Mutations in a minibinder designed against a bacterial YopX domain-containing protein

Target, a YopX protein domain-containing protein: MRLNEFRVYCEFEINGRLEKCMESPASWFLLTQAGTLLSYGPLEMPQPLGKKYKKAIPLFYTGLKDKNRKKIFEGDIIEIDDDWESGEGERGVVRWDEKNAMFRLFCYTKYGGEGWFMPENKTWMKLKIIGNIYENPDFIKN

Starting binder, 81 residues: MEEAIEAVLEELEERVEELLEEYEVPPENAERYREFMRRTFLNQAREAQSVSELREIKERLLLPAVHDILEQKEKAEAARQ

A model of the two together, with the target as the first chain:
């Protein structure tokens, strides 16, 4: 059985300020079989998330690595490394495609089109992670 | 790389001590935070390929630690009422 490694994107309040964090890998969380996140830490058994968590989103490992040997997670923004002029390739977001039960790229073109793409297996290792939709929302849909 | 891991770990441990003092974490709890942060950092550092990644790991661990410390302090205050 393959291990389910995951990150958690979270937003929580510290001293009245909203702070944003990507925990990779997720050391402060457990995920139940039902898909519920529990908080985990040095002082307590796993428990429901506290109210100071404004957002906590589990992001799963795809099992694949990019061209720099970096693990590819759900929500990652991938740039296809091609030789197109003006220096910017097409970008896609790693998402779970429920209809096909697989991770795929949901791509955004520079002229506003969008859609699902399935890279060939060998192509994933030629792709480059440039960020993720939670820390870098401006990297997609301009 | 082992030297870089030790250096960044020392940076992490200094930051943890500052947090434990700032929030007046009880000594018995403070030791659990020290152990948790050290072990978690070292486990994540195994796959790091640069000092920059080590520092990212450090910063990503510190923020949730502040959140957990504050949450536990709030629970302790509520329990006294």

The site combined target strands bearing Phe12, Ile14 and Cys21 with loops bearing Trp28, Tyr40, Pro42, Leu43 and several charged residues. The binder met it mainly through its second and third helices. All structures and changes in binding described here were computational predictions, and none was checked by experiment. Each design was built on and compared with the best so far, called the incumbent.

The first design combined Phe36Trp and Thr40Val in the second helix and was a better predicted binder than the start. Trp36 kept the old ring's contacts with target Trp28, Tyr40 and Pro42 and also reached Gly41. Val40 settled against target Ser27, which threonine had only grazed. Either the broader ring or the replacement of a hydroxyl by a methyl could have improved the fit, and both were carried forward.

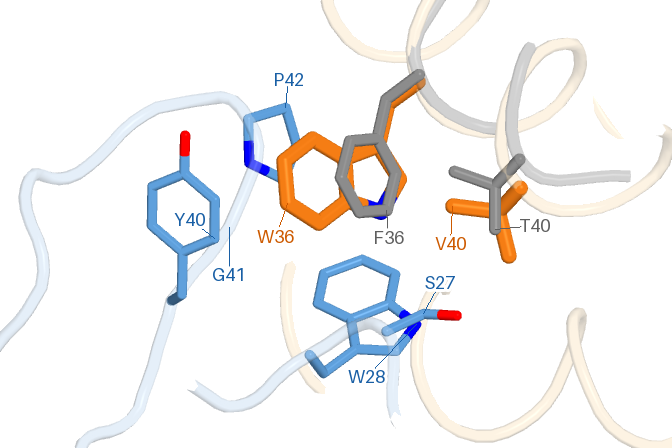
Phe36Trp and Thr40Val beside target Ser27, Trp28 and Tyr40 to Pro42, with old side chains in gray, new ones in orange and target residues in blue. Only one of the repeated predictions is pictured each time, with dashes for its possible hydrogen bonds; some don't hold up in repeat predictions, and the text doesn't count them.

Glu53Asp with Arg60Ile, in the third helix, gave a large predicted loss. Asp53 preserved the salt bridge to target Lys70. Ile60 touched target Glu23 but could not replace arginine's salt bridge to Glu135, suggesting that an uncharged side chain suited these acidic surroundings poorly.

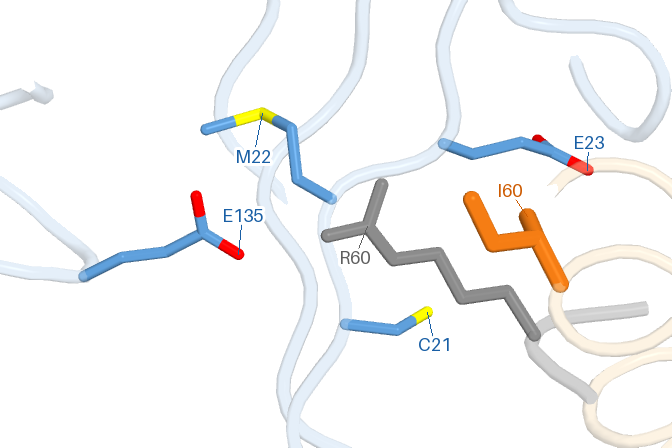
Arg60Ile with target Cys21, Met22, Glu23 and Glu135.

Asn29Ile with His67Tyr was predicted to be harmful. In the second helix, Ile29 drew away from target Leu43. In the third, Tyr67 kept histidine's contacts with target Phe12, Ile14 and Lys52 and added Tyr53, but lost the hydrogen bond to the Lys52 backbone. Either change could have been responsible.

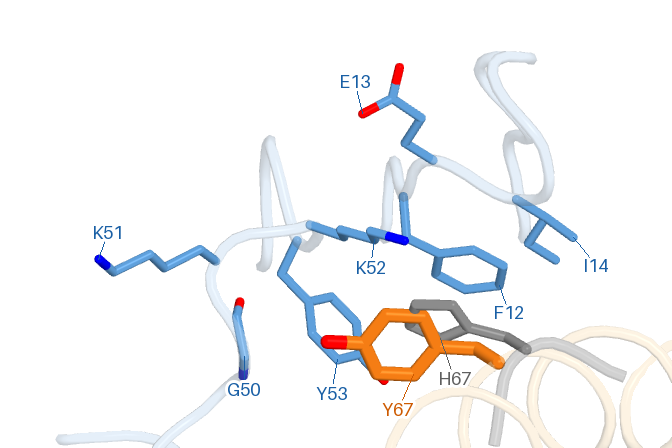
His67Tyr with target Phe12, Ile14, Lys52 and Tyr53.

A design carrying Glu47Asp and Asp68Phe was also a poorer predicted binder. In the loop between the helices, the shorter Asp47 lost the salt bridge to target Lys71. Phe68, in the third helix, gave up a salt bridge to target Lys52 and spread from Trp28 onto Tyr40, Gly41 and Pro42. The binder shifted, perhaps because the new ring competed for the surface under its own Trp36.

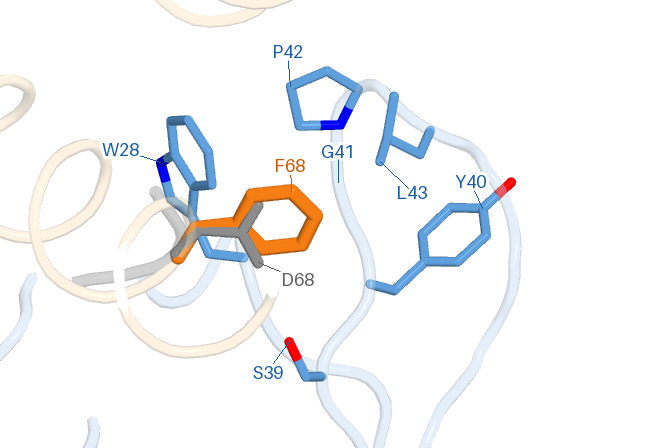
Asp68Phe near target Trp28 and Tyr40 to Pro42, with the old binder laid onto the new pose.

Val66Leu with His67Asn produced a predicted gain and became the incumbent. Leu66 lay against target Ile14, as valine had. The smaller Asn67 kept the contact with target Phe12 and the hydrogen bond to the Lys52 backbone, while giving up packing against Ile14 and Lys52. The contacts did not clearly explain the gain, although leucine generally suits a helix better than valine.

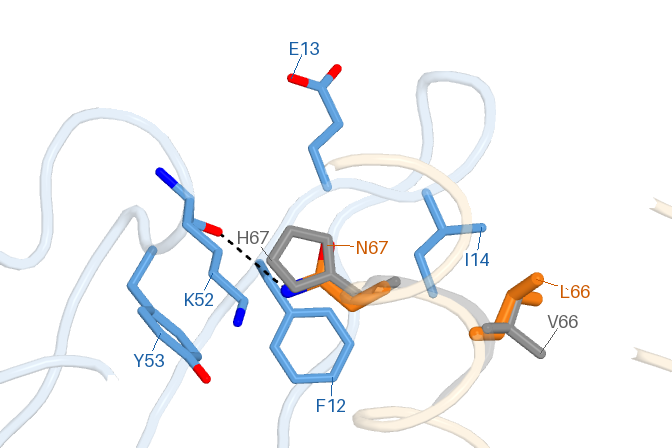
Val66Leu and His67Asn with target Phe12, Ile14, Lys52 and Tyr53.

Pro64Asp, in the third helix, led to a predicted loss. Proline had rested against target Phe12, Cys21 and Trp28. Aspartate hydrogen-bonded to Trp28 but left the other two and brought its charge close to target Glu23. A largely nonpolar patch bordered by an acid was probably a poor place for a carboxylate.

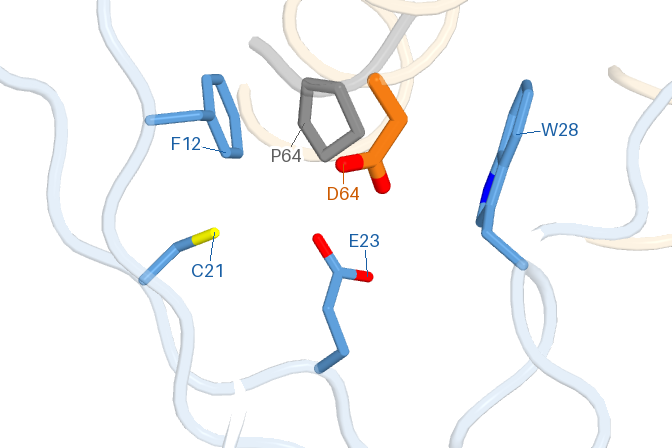
Pro64Asp with target Phe12, Cys21, Glu23 and Trp28.

Asn67Asp with Glu71Met made a much poorer predicted binder. Asp67 still touched target Phe12 but lost the hydrogen bond to the Lys52 backbone, plausibly because aspartate lacks the amide donor. One turn along the helix, Met71 only brushed Lys52, against which glutamate had rested. Binder Asp68 also lost its salt bridge to that lysine.

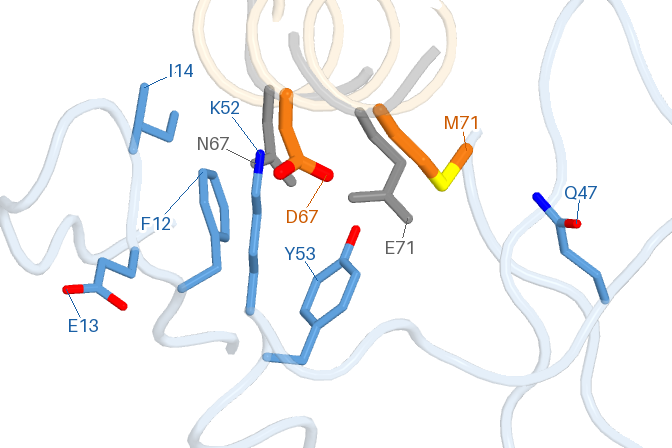
Asn67Asp and Glu71Met with target Phe12, Gln47, Lys52 and Tyr53.

Asn29Thr alone was predicted to be very harmful. Threonine scarcely reached target Leu43, and binder Tyr33 lost its contact there too. The same pattern had accompanied Ile29, so a side chain that branches close to the backbone may fit this position badly.

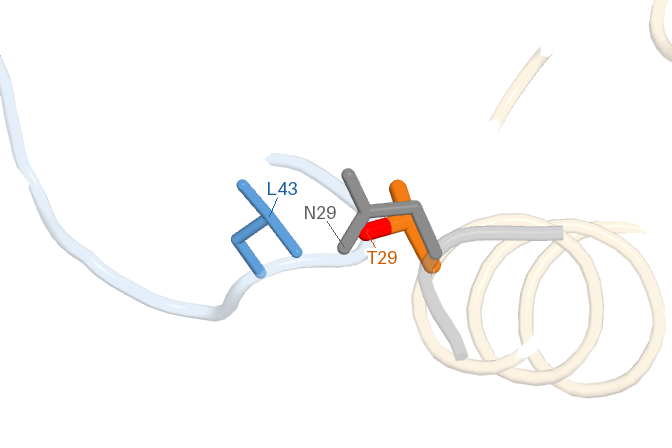
Asn29Thr with target Leu43.

Glu53Asp, now made alone, was predicted to be harmless, and the incumbent was kept. The shorter acid still formed the salt bridge to target Lys70. This pointed to Arg60Ile as the likelier cause of the earlier large loss, although the binder had changed in between.

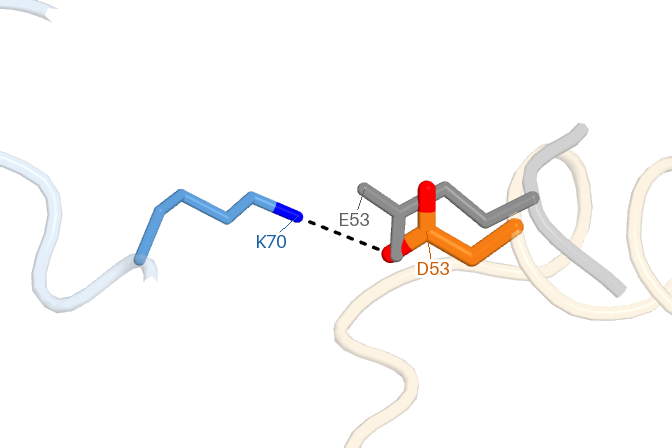
Glu53Asp with target Lys70.

Leu63Tyr, in the third helix, yielded a poorer predicted binder. The ring stayed on target Phe12 but exchanged leucine's contact with Glu19 for one with Cys21, and binder Asp68 parted from target Lys52. The extra bulk may have disturbed how the helix sat on the strands.

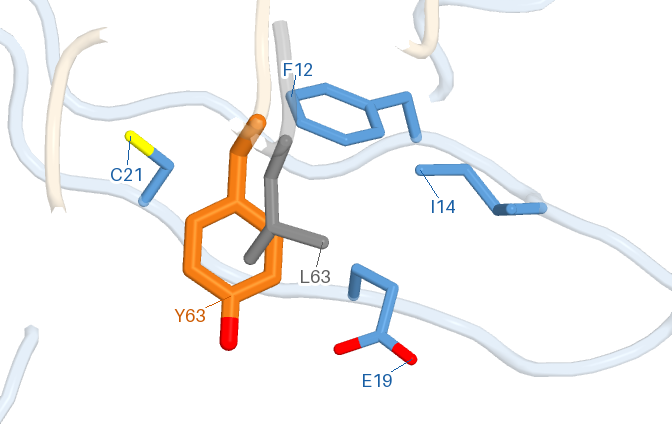
Leu63Tyr with target Phe12, Ile14, Glu19 and Cys21.

Leu66Tyr with Asp68Met brought a large predicted loss. Leu66 had covered target Ile14, and Asp68 had touched target Trp28 and paired with Lys52. The design could not be placed reliably on the target, so the effects of the larger ring and the missing charge remained unresolved.

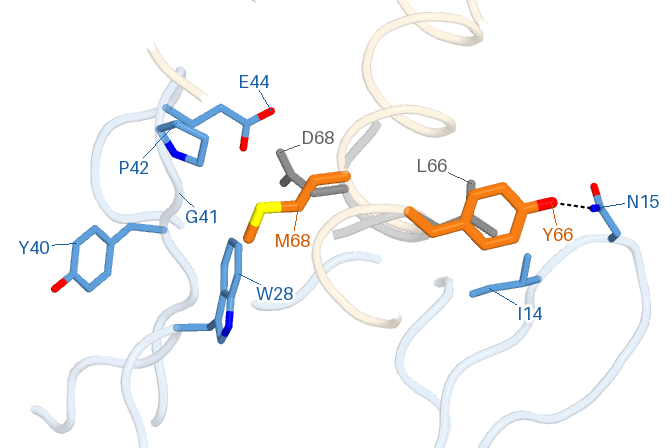
Leu66Tyr and Asp68Met with target Ile14, Asn15, Trp28 and Glu44.

Tyr33Leu with Gln72Arg was likewise predicted to be very harmful. From opposite helices, Tyr33 had contacted target Pro42 and Leu43, while Gln72 had touched Leu43 and hydrogen-bonded to Glu44. No dependable binding arrangement emerged. Altering both sides of the grip on this loop may have been too disruptive.

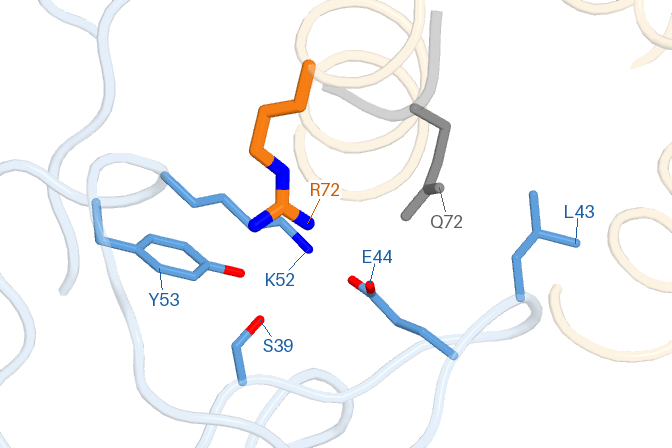
Gln72Arg near target Leu43, Glu44 and Lys52, with the variant laid onto the earlier design's pose.

Leu70Tyr, in the third helix, resulted in a predicted loss. Leucine had only skimmed target Ile14, whereas tyrosine hydrogen-bonded to Asn15 and leaned on Lys52. Binder Asp68 no longer packed against that lysine, but the contacts offered no clear reason for the loss.

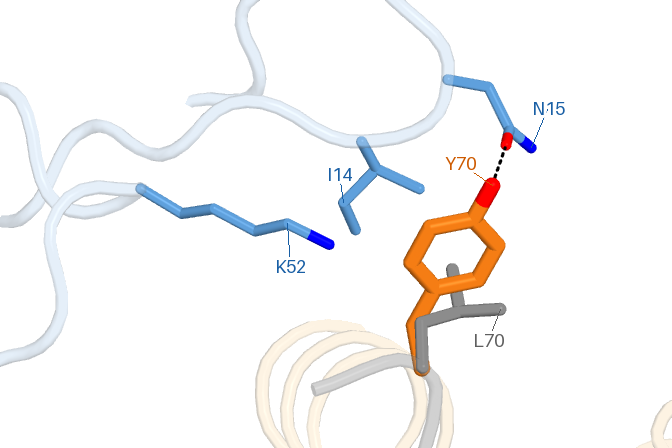
Leu70Tyr with target Ile14, Asn15 and Lys52.

Pro64Met made a much better predicted binder and became the incumbent. Methionine retained proline's contacts with target Phe12, Cys21 and Trp28 and extended to Cys10, Glu23, Phe29 and Tyr53. Its long, flexible, nonpolar side chain appeared to fill an aromatic-lined pocket that proline had only covered. Restoring a backbone amide hydrogen may also have helped the helix, though that had not been enough with aspartate.

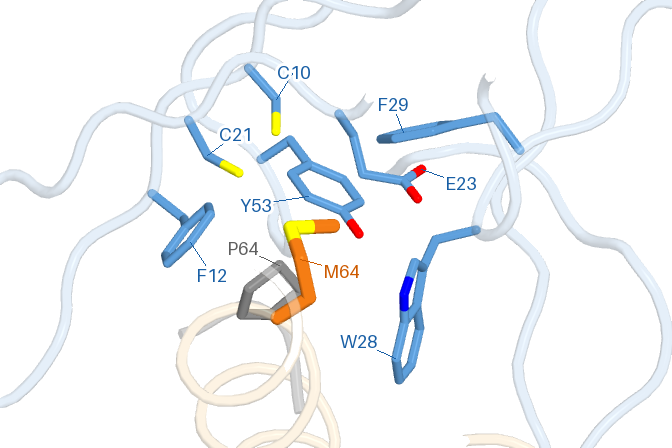
Pro64Met with target Cys10, Phe12, Cys21, Glu23, Trp28, Phe29 and Tyr53.

Leu63Ser with Met64Gln caused a large predicted loss. Leu63 had lain across target Phe12, Ile14 and Glu19, next to the pocket occupied by Met64. The model found no trustworthy placement for this design. Glutamine is similar to methionine in length, so the result suggested a need for nonpolar character at one or both positions.

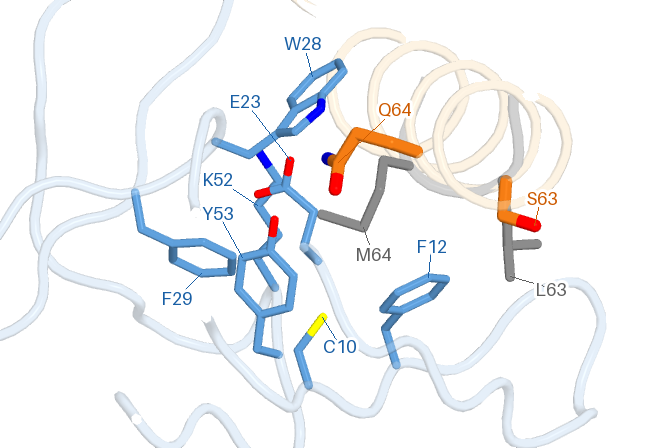
Leu63Ser and Met64Gln near target Cys10, Phe12, Trp28 and Phe29, with the variant laid onto the earlier design's pose.

Leu61Val, in the third helix, left predicted binding about the same and was not adopted. Leucine had made only glancing contact with target Glu23 and Trp28, and valine just reached Trp28. This position seemed to contribute little directly to the interface.

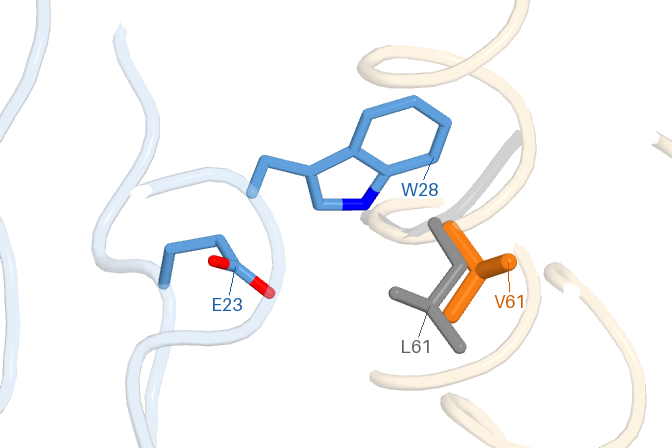
Leu61Val with target Glu23 and Trp28.

Glu47Arg with Lys75Glu was a far poorer predicted binder. Glu47 had paired with target Lys71 while lying near Glu5, and arginine reversed this, pairing with Glu5 but facing the like charge of Lys71. Late in the third helix, Glu75 hydrogen-bonded to target Gln47 but lost lysine's salt bridge to Glu44. The original charges apparently suited the site better, though the two reversals were not tested separately.

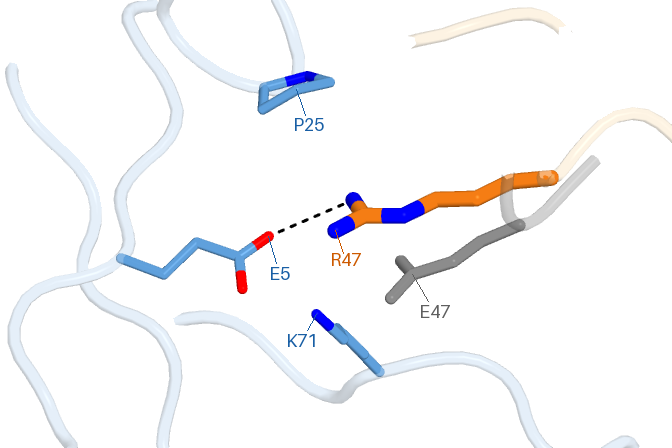
Glu47Arg with target Glu5, Pro25 and Lys71.

The best design overall carried Phe36Trp, Thr40Val, Pro64Met, Val66Leu and His67Asn. It was a much better predicted binder than the start, and its interface was modelled with confidence.

Final binder: MEEAIEAVLEELEERVEELLEEYEVPPENAERYREWMRRVFLNQAREAQSVSELREIKERLLLMALNDILEQKEKAEAARQ

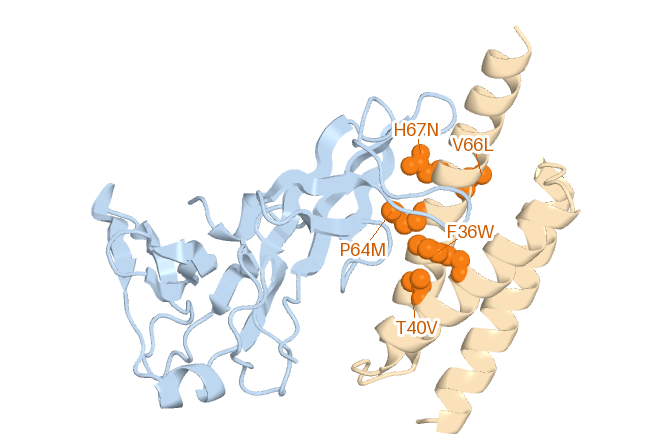
The final complex, with the target in pale blue, the binder in pale orange and side chains that differ from the start as orange spheres.

Most clearly, the predictions favored a long nonpolar side chain at binder position 64, in the target pocket lined by Phe12, Trp28, Phe29 and Tyr53. Beside it they favored leucine at 63 and, as a pair, Leu66 and Asn67 against target Ile14 and Phe12. On the second helix they favored Trp36 with Val40 over the target's Ser27, Trp28 and Tyr40 to Pro42, and keeping Asn29 at target Leu43.

Evidence from paired mutations also supported keeping binder Tyr33 and Gln72 around target Leu43, along with Arg60, Glu71 and the charges of Glu47, Asp68 and Lys75, which met target Lys71, Lys52 and Glu44 respectively. Position 53 accepted either acid, and position 61 either leucine or valine. The predictions argued against an acid at 64, polar residues at both 63 and 64, branching near the backbone at 29, tyrosine at 63 or 70, and reversing the charges at 47 and 75 together.